The target is a DUF488 family protein from Oceanospirillaceae.

Target sequence: MPKSVDAIEGNMGTIFTIGYEGSTPDLFVKTLQQHDVEILLDIREFAISRKKGFSKNQLKDLLMRGGIGYRHERQLGSPKDVRKRLYESKDYKAFFEEYDEYLKSQKALLATIGTEIDCNFALMCFEKDVLTCHRKSVARELSLLTGSSVRHLSVK
Starting minibinder sequence: NEEEEEFYEEIERLLNTAARKLKAAEKSGSLEDFKALYRFLKLIRKKFAKGGIKPTARRSRLFNEILRLMRIARRRIRELEREQAQ

Backbone model:
């Protein structure tokens, strides 16, 4: 899919990433709205959060009120055992090597997402810093498949 | 209340217009007609978001319809652009 199509139509094909750590629900939604995000893809393995507003049903409702669609892509979450090893070792290099290998098994899902979503969309996980989050790997793979640009958002 | 009902009725009227535009675009097969439909749907989505009304089943159904029509328009645009590029 051509990268240049979005310039004329205004919002075709930019892949955003965003983390909700340290944000509020209102600022999170406002940030997405400011970039004309149409769909948020929740790529947490478990869409449950102690942070109010960010468990699946609460988040879906919040996003709908902001004009933003919601999809939970559980299979793009970092697997529990991979997260446990990261917690124990603090070795992010090993984490990304493991996750990127796991992501190879998700090529069919990534291809489906790439063909179904031809709009501004955002990949969401918890971490504020994209460099510590698997969303970076997912964004890269989707960008390779679709030709879309990637922008990493920070909630202010 | 009356304000909420007026909001839903306006969104419903706009969605009925979008459905007619979709039917016309399907008949014409025109890339530009589908692009115009998509732009119109984006305006409906922005108006919907500005409403600020608490979620109800009716609000959810209207939102899902906006998203559904946008997905159809995007798919048709992509298909037609692919055909023109060949």
């Amino acid at each position: 899919m051509p990268k240049s199509v979005d310039a004329i139509e205004g919002n075709m094909g930019t892949i955003f990433t965003i983390g909700y750590e340290g944000s509020t629900p209102d600022l999170f939604v406002k940030t997405l709205q400011q970039h004309d995000v149409e769909i948020l893809l929740d790529i947490r393995e478990f869409a449950i959060s102690r942070k109010k507003g960010f468990s699946k049903n609460q988040l879906k409702d919040l996003l709908m009120r902001g004009g933003i669609g919601y999809r939970h892509e559980r299979q793009l979450g970092s697997p529990k055992d991979v997260r446990k090893r990261l917690y124990e070792s603090k070795d992010y290099k090993a984490f990304f090597e493991e996750y990127d290998e796991y992501l190879k098994s998700q090529k069919a899902l990534l291809a489906t997402i790439g063909t179904e979503i031809d709009c501004n969309f955002a990949l969401m996980c918890f971490e504020k810093d994209v460099l510590t989050c698997h969303r970076k790997s997912v964004a890269r793979e989707l960008s390779l498949l679709t030709g879309s640009s990637v922008r990493h958002l920070s909630v202010k | 209340n009356e304000e909420e009902e007026e909001f839903y009725e306006e969104i419903e009227r706009l969605l009925n217009t979008a459905a007619r535009k979709l039917k016309a675009a399907e008949k014409s097969g025109s890339l530009e007609d589908f692009k115009a439909l998509y732009r119109f749907l984006k305006l409906i989505r922005k108006k919907f978001a500005k409403g600020g009304i608490k979620p109800t089943a009716r609000r959810s159904r209207l939102f899902n319809e906006i998203l559904r029509l946008m997905r159809i328009a995007r798919r048709r645009i992509r298909e037609l652009e692919r055909e023109q590029a060949q």

Every structure and every binding outcome described here was computed by a structure prediction model, not measured in a laboratory.

I hope you don't mind my asking, but does pairing F48R with S60W reduce how well the binder holds onto the target? In the starting design, the incumbent, Phe48 sits on helix 2 and rests against the target's Met64. Ser60, on helix 3, only grazes that same methionine.

Result: Yes, the predicted hold is greatly reduced, and the incumbent stays. The model finds no placement for this mutant that it trusts. One plausible reason is that Arg48 puts a charge where a greasy ring had met Met64, but the bulky Trp60 could be equally to blame.

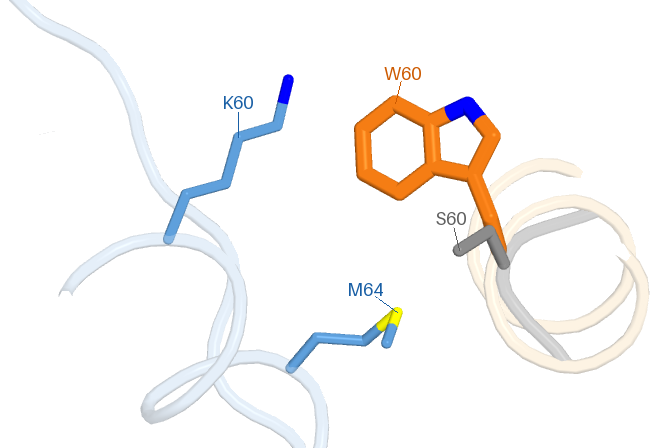
S60W, laid onto the earlier design's pose, with the target's Lys60 and Met64; the old side chain is gray, the new one orange and the target's residues blue. The close-ups each come from a single predicted structure, whose polar contacts are dashed; the discussion ignores those that don't recur across predictions.

In the computational model, does combining I53V with R71K tighten or loosen the complex? Ile53 lies in the loop between helices 2 and 3, at the edge of the target's Arg65. Arg71, on helix 3, has no lasting contact with the target.

Result: It tightens the modelled complex, and both replacements are carried forward. Val53 stays at the edge of Arg65, Lys71 comes loosely near the target's Glu116, and the binder's Met70 now rests against the target's Glu38. Both swaps are conservative, and these small contact changes don't really explain the gain or show which replacement matters.

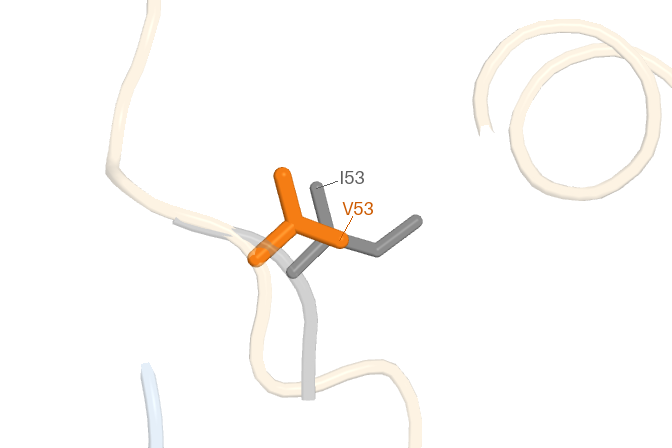
I53V, with no target residue close enough to be drawn.

Y38F with R45L: keep or toss, binding-wise? Both positions are on helix 2. Tyr38 hydrogen-bonds to the target's Glu38. Arg45 forms a salt bridge with the target's Asp36, hydrogen-bonds to the backbone of its Val37 and Gly67, and lies against Gly67.

Result: Toss; predicted binding worsens severely, and the incumbent stays. No reliable pose emerges. Phe38 lacks the hydroxyl and Leu45 lacks the charge, so the likely reason is lost polar pairing with an acidic stretch of the target. The mutant can't say which loss weighs more.

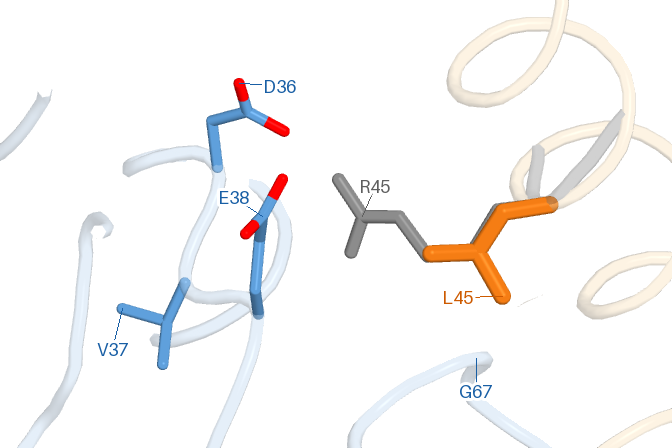
R45L, laid onto the earlier design's pose, with the target's Asp36, Val37, Glu38 and Gly67.

Predict the direction in which K71Y plus R74D shifts affinity for the target. Lys71 hovers near the target's Glu116. Arg74, also on helix 3, forms a salt bridge with the target's Glu38 and lies against its Met12 and Cys119.

Result: Downward; affinity likely drops a long way, and the incumbent stays. The model can't place this mutant with confidence. Asp74 would set a negative charge near the target's own acids, so repulsion is a reasonable inference, though Tyr71 also gives up a positive charge and may contribute.

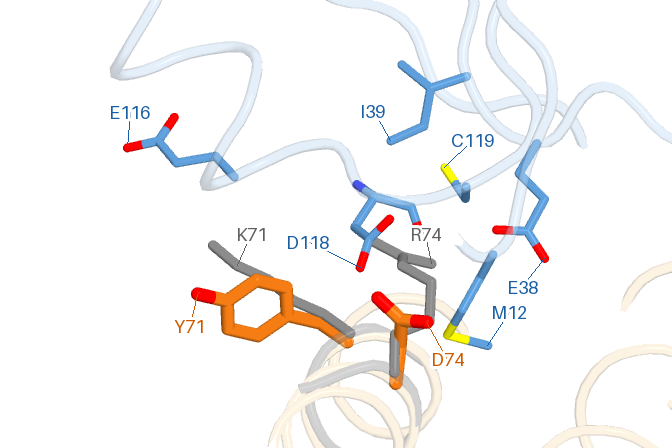
R74D and K71Y, laid onto the earlier design's pose, with the target's Met12, Glu38, Ile39, Glu116, Asp118 and Cys119.

I wonder if you could help me understand the effect of K35I and E81A on how well the binder recognises the target. Lys35 is on helix 2 and Glu81 is towards the end of helix 3. Neither has a steady contact with the target in the incumbent.

Result: Predicted recognition suffers badly, and the incumbent stays. The model offers no dependable pose, and the contacts don't explain why. The mutant is a reminder that residues which look idle in a predicted interface are not always free to change.

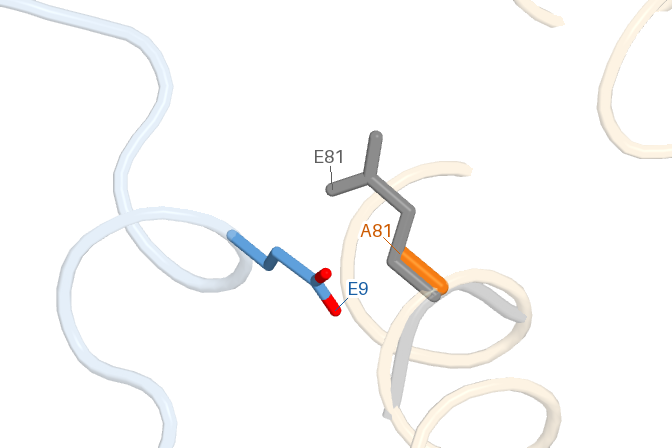
E81A, laid onto the earlier design's pose, with the target's Glu9.

Does K42I together with R45Q reduce how well the binder holds onto the target? On helix 2, Lys42 and Arg45 both form salt bridges with the target's Asp36. Arg45 also hydrogen-bonds to the backbone of the target's Val37 and Gly67.

Result: Yes, the predicted hold is sharply reduced, and the incumbent stays. Confidence in the pose collapses. Ile42 and Gln45 are both uncharged, so neither can form a salt bridge with Asp36, which probably matters here. Since the two changed together, their shares can't be separated.

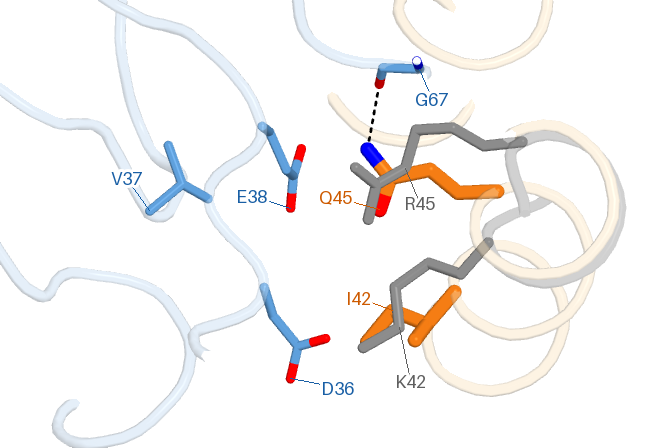
R45Q and K42I, with the target's Asp36, Val37, Glu38 and Gly67.

In the model, does R74E with R78S tighten or loosen the complex? These helix 3 arginines serve different acids: Arg74 has its salt bridge with the target's Glu38, and Arg78 has one with the target's Asp118.

Result: It loosens the modelled complex dramatically, and the incumbent stays. Again there is no pose to rely on. Glu74 reverses a charge beside an acid and Ser78 removes one, so the likely reason is that favourable charge pairing is lost or turned into repulsion.

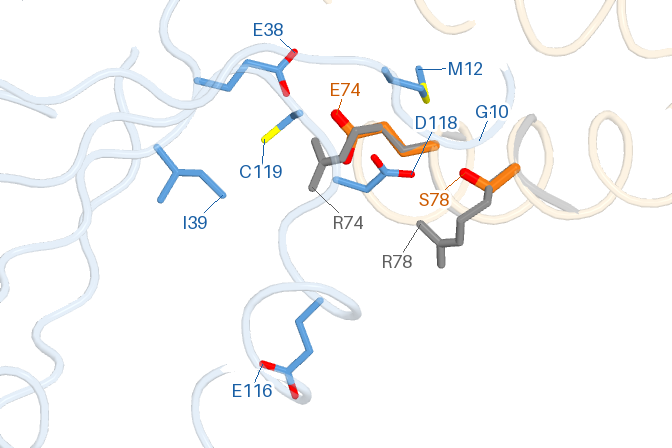
R74E and R78S, laid onto the earlier design's pose, with the target's Gly10, Met12, Glu38, Ile39, Glu116, Asp118 and Cys119.

K42E and R45K: keep or toss? The same helix 2 pair is in play, both bridging to the target's Asp36, with Arg45 also bonded to the backbone of Val37 and Gly67. This time one charge is reversed and the other is kept on a different side chain.

Result: Toss; predicted binding is far worse, and the incumbent stays. The binder shifts on the target. Glu42 only brushes the target's Ser4, while Lys45 keeps a hydrogen bond to the backbone of Gly67 but loses the salt bridge. Glu42 would repel Asp36, which may be what moves the binder, though R45K could share the blame.

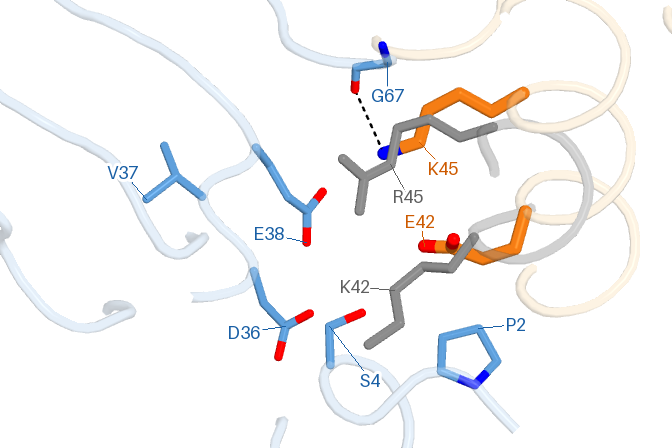
R45K and K42E, with the target's Pro2, Ser4, Asp36, Val37, Glu38 and Gly67.

Which way does Y38N with K42R shift affinity for the target? Tyr38 has its hydrogen bond to the target's Glu38, and Lys42 its salt bridge with Asp36.

Result: Downward; affinity likely drops heavily, and the incumbent stays. The predicted pose can't be trusted. Arg42 keeps the positive charge, so charge loss is not the answer. Asn38 is smaller and has no aromatic ring, which makes it the likelier culprit, but the mutant doesn't prove it.

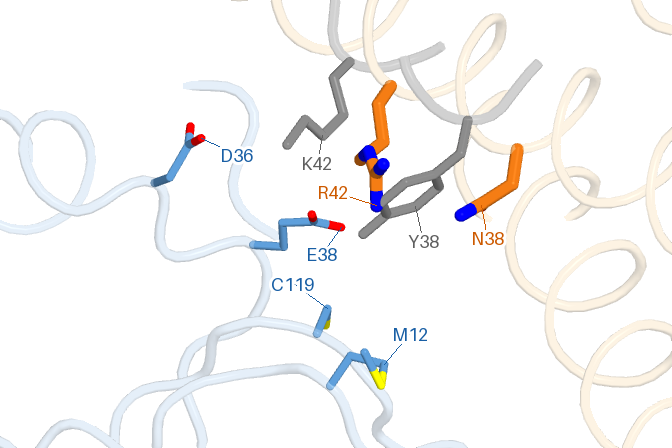
K42R and Y38N, with the target's Met12, Asp36, Glu38 and Cys119.

What does F63L alone do to how well the binder recognises the target? Phe63, on helix 3, lies against the target's Met64, Gly67, Ile68 and Gly69.

Result: Predicted recognition looks essentially the same, so the incumbent stays and Phe63 with it. Leu63 still meets Met64 and Gly67 but no longer reaches Ile68 or Gly69. Leucine is smaller yet just as greasy, which probably explains why little is lost.

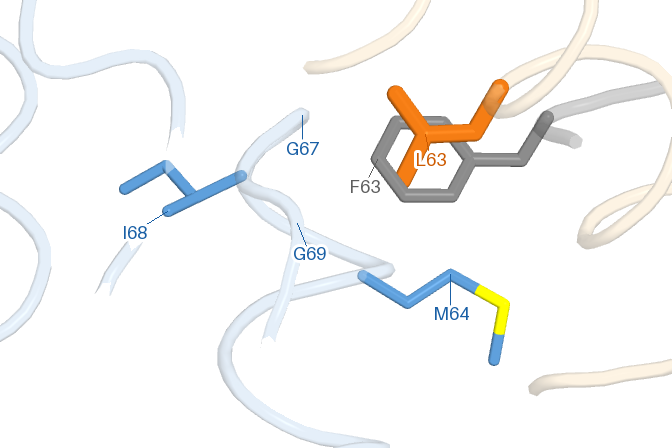
F63L, with the target's Met64, Gly67, Ile68 and Gly69.

Does L67E reduce the binder's hold on the target? Leu67 is one helical turn beyond position 63 on helix 3, and in the incumbent it only skims the target's Gly69.

Result: Yes, the predicted hold is greatly reduced, and the incumbent stays. No confident placement survives. This is a single replacement, so the damage is its own. The likely reason is that a negative charge suits this spot poorly where a greasy side chain had been.

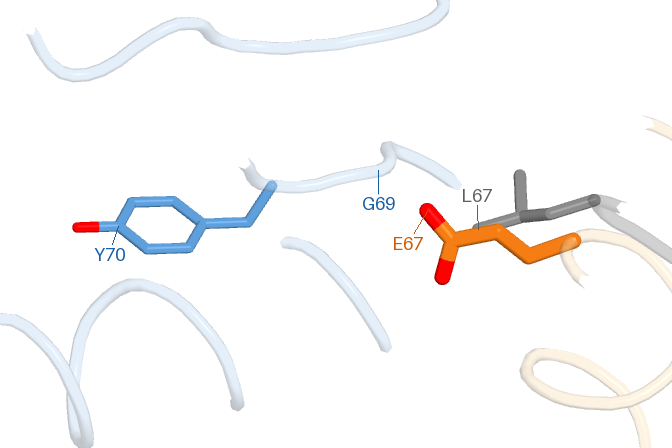
L67E, with the target's Gly69 and Tyr70.

Does S60Q, joined by a second try at F63L, tighten or loosen the complex? Ser60 still only grazes the target's Met64, and Phe63 still spans Met64 to Gly69.

Result: It tightens the modelled complex, and both replacements are carried forward. Gln60 now rests properly against Met64, while Leu63 keeps Met64 and Gly67. Because F63L alone made almost no difference, the gain probably owes much to Gln60, whose longer side chain reaches further than serine's.

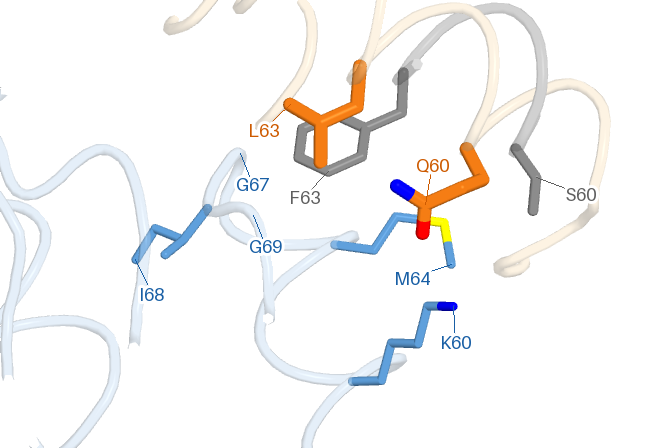
F63L and S60Q, with the target's Lys60, Met64, Gly67, Ile68 and Gly69.

R39F plus R74L: keep or toss? Arg39, on helix 2, forms a salt bridge with the target's Asp6 and lies against Ile8. Arg74 now bridges to both Glu38 and Asp118 of the target.

Result: Toss; predicted binding worsens drastically, and the incumbent stays. The model settles on no credible pose. Both replacements trade a positive charge for a greasy side chain beside target acids, so lost charge pairing is the natural inference, with the blame unassigned.

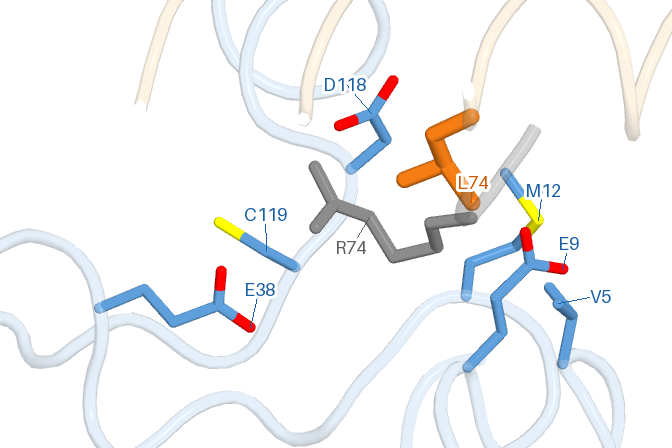
R74L, with the target's Val5, Glu9, Met12, Glu38, Asp118 and Cys119.

Predict the direction in which L63E shifts affinity. The incumbent's Leu63 lies against the target's Met64 and Gly67.

Result: Downward; affinity likely falls steeply, and the incumbent stays. The pose is no longer dependable. Phenylalanine and leucine both serve at this position, but glutamate does not, which suggests that a charge is poorly tolerated against Met64.

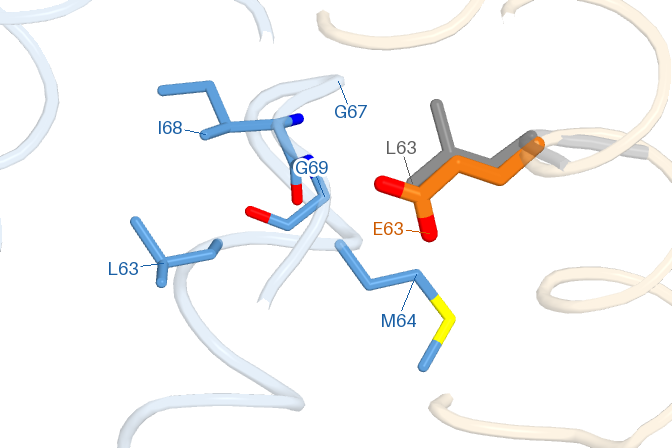
L63E, laid onto the earlier design's pose, with the target's Leu63, Met64, Gly67, Ile68 and Gly69.

How does F48Y affect recognition of the target? Phe48 now lies against the target's Gly67 rather than Met64.

Result: Predicted recognition improves, and Tyr48 is carried forward. It touches the same glycine, so the contacts don't explain the gain. What can be said is that the aromatic ring is kept and a hydroxyl is added.

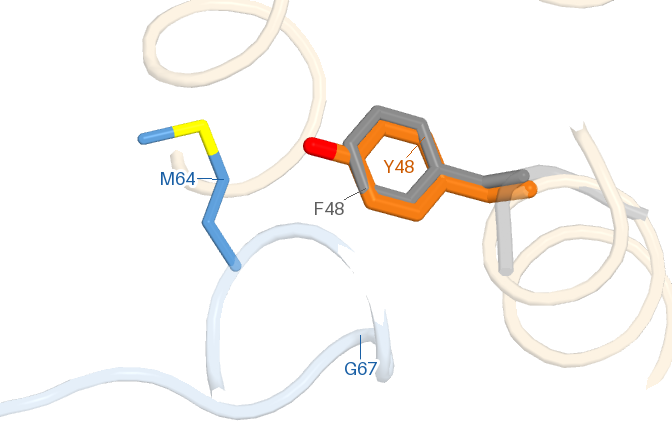
F48Y, with the target's Met64 and Gly67.

Does R78L with E81P reduce the binder's hold? Arg78 has a salt bridge with the target's Asp118 and a hydrogen bond to that residue's backbone. Glu81 lies against the target's Val5.

Result: Yes, the predicted hold is much reduced, and the incumbent stays. Leu78 turns to the target's Met12, and Pro81 touches nothing steadily. Leucine can't pair with Asp118, a likely cost, but proline fits poorly within a helix and may add to the harm.

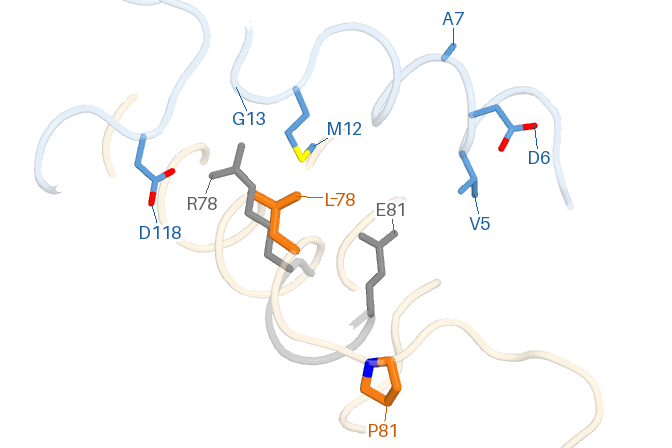
R78L and E81P, with the target's Val5, Asp6, Ala7, Met12, Gly13 and Asp118.

Does Y38L with R78F tighten or loosen the complex? Tyr38 lies against the target's Met12 and hydrogen-bonds to Glu38, while Arg78 holds Asp118 as before.

Result: It loosens the modelled complex severely, and the incumbent stays. Leu38 has no steady contact, while Phe78 lies against the target's Glu9, Gly10 and Met12. Those new contacts evidently don't make up for the lost polar ones, though the two replacements can't be told apart.

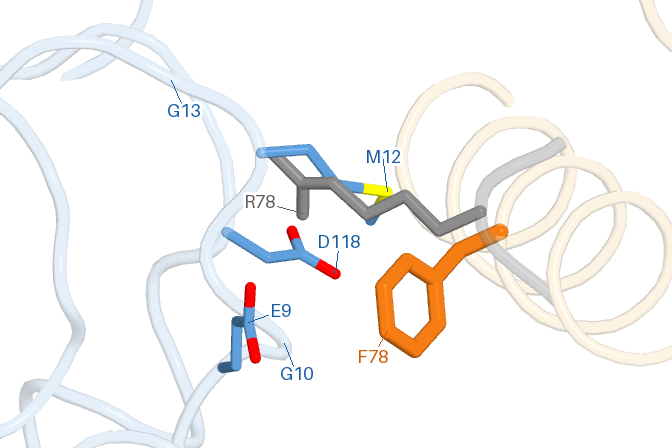
R78F, with the target's Glu9, Gly10, Met12, Gly13 and Asp118.

The overall best is therefore the incumbent that gained F48Y. It carries F48Y, I53V, S60Q, F63L and R71K, and is predicted to bind far better than the starting design.

Final minibinder sequence: NEEEEEFYEEIERLLNTAARKLKAAEKSGSLEDFKALYRFLKLIRKKYAKGGVKPTARRQRLLNEILRLMKIARRRIRELEREQAQ

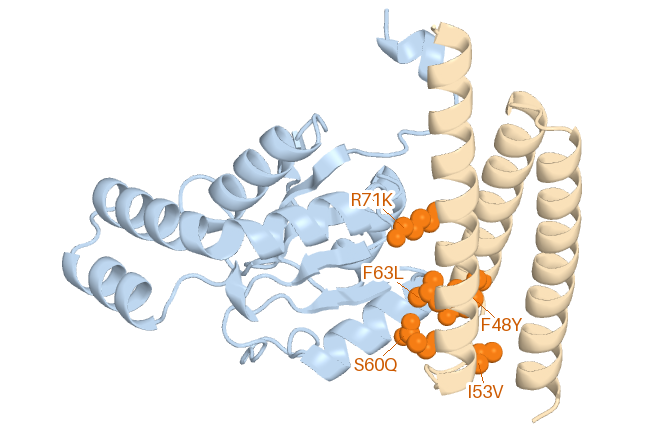
The whole final complex, with the target pale blue, the binder pale orange and the side chains that differ from the start shown as orange spheres.

What does this target want from a binder? The predictions favor positive charge facing its acids: Arg45 near Asp36 and Glu38, Arg74 between Glu38 and Asp118, and Arg78 on Asp118. Every replacement tried at these three positions fares far worse, though always alongside another change. Lys42 belongs on the same list, with the same doubt. Charge alone may not be enough, since neither R45K nor K42R came through in its pair.

Around Met64 and Gly67, the predictions favor an aromatic residue at 48, a greasy one at 63 and glutamine at 60. Leucine suits 67. The clearest warnings, each from a single replacement, are against glutamate at 63 or 67. Tyr38 looks worth keeping for its contacts with Met12 and Glu38, although it was never tested alone. Finally, be wary of changing quiet positions such as 35 and 81 together: the model penalizes that heavily, and its contacts don't say why.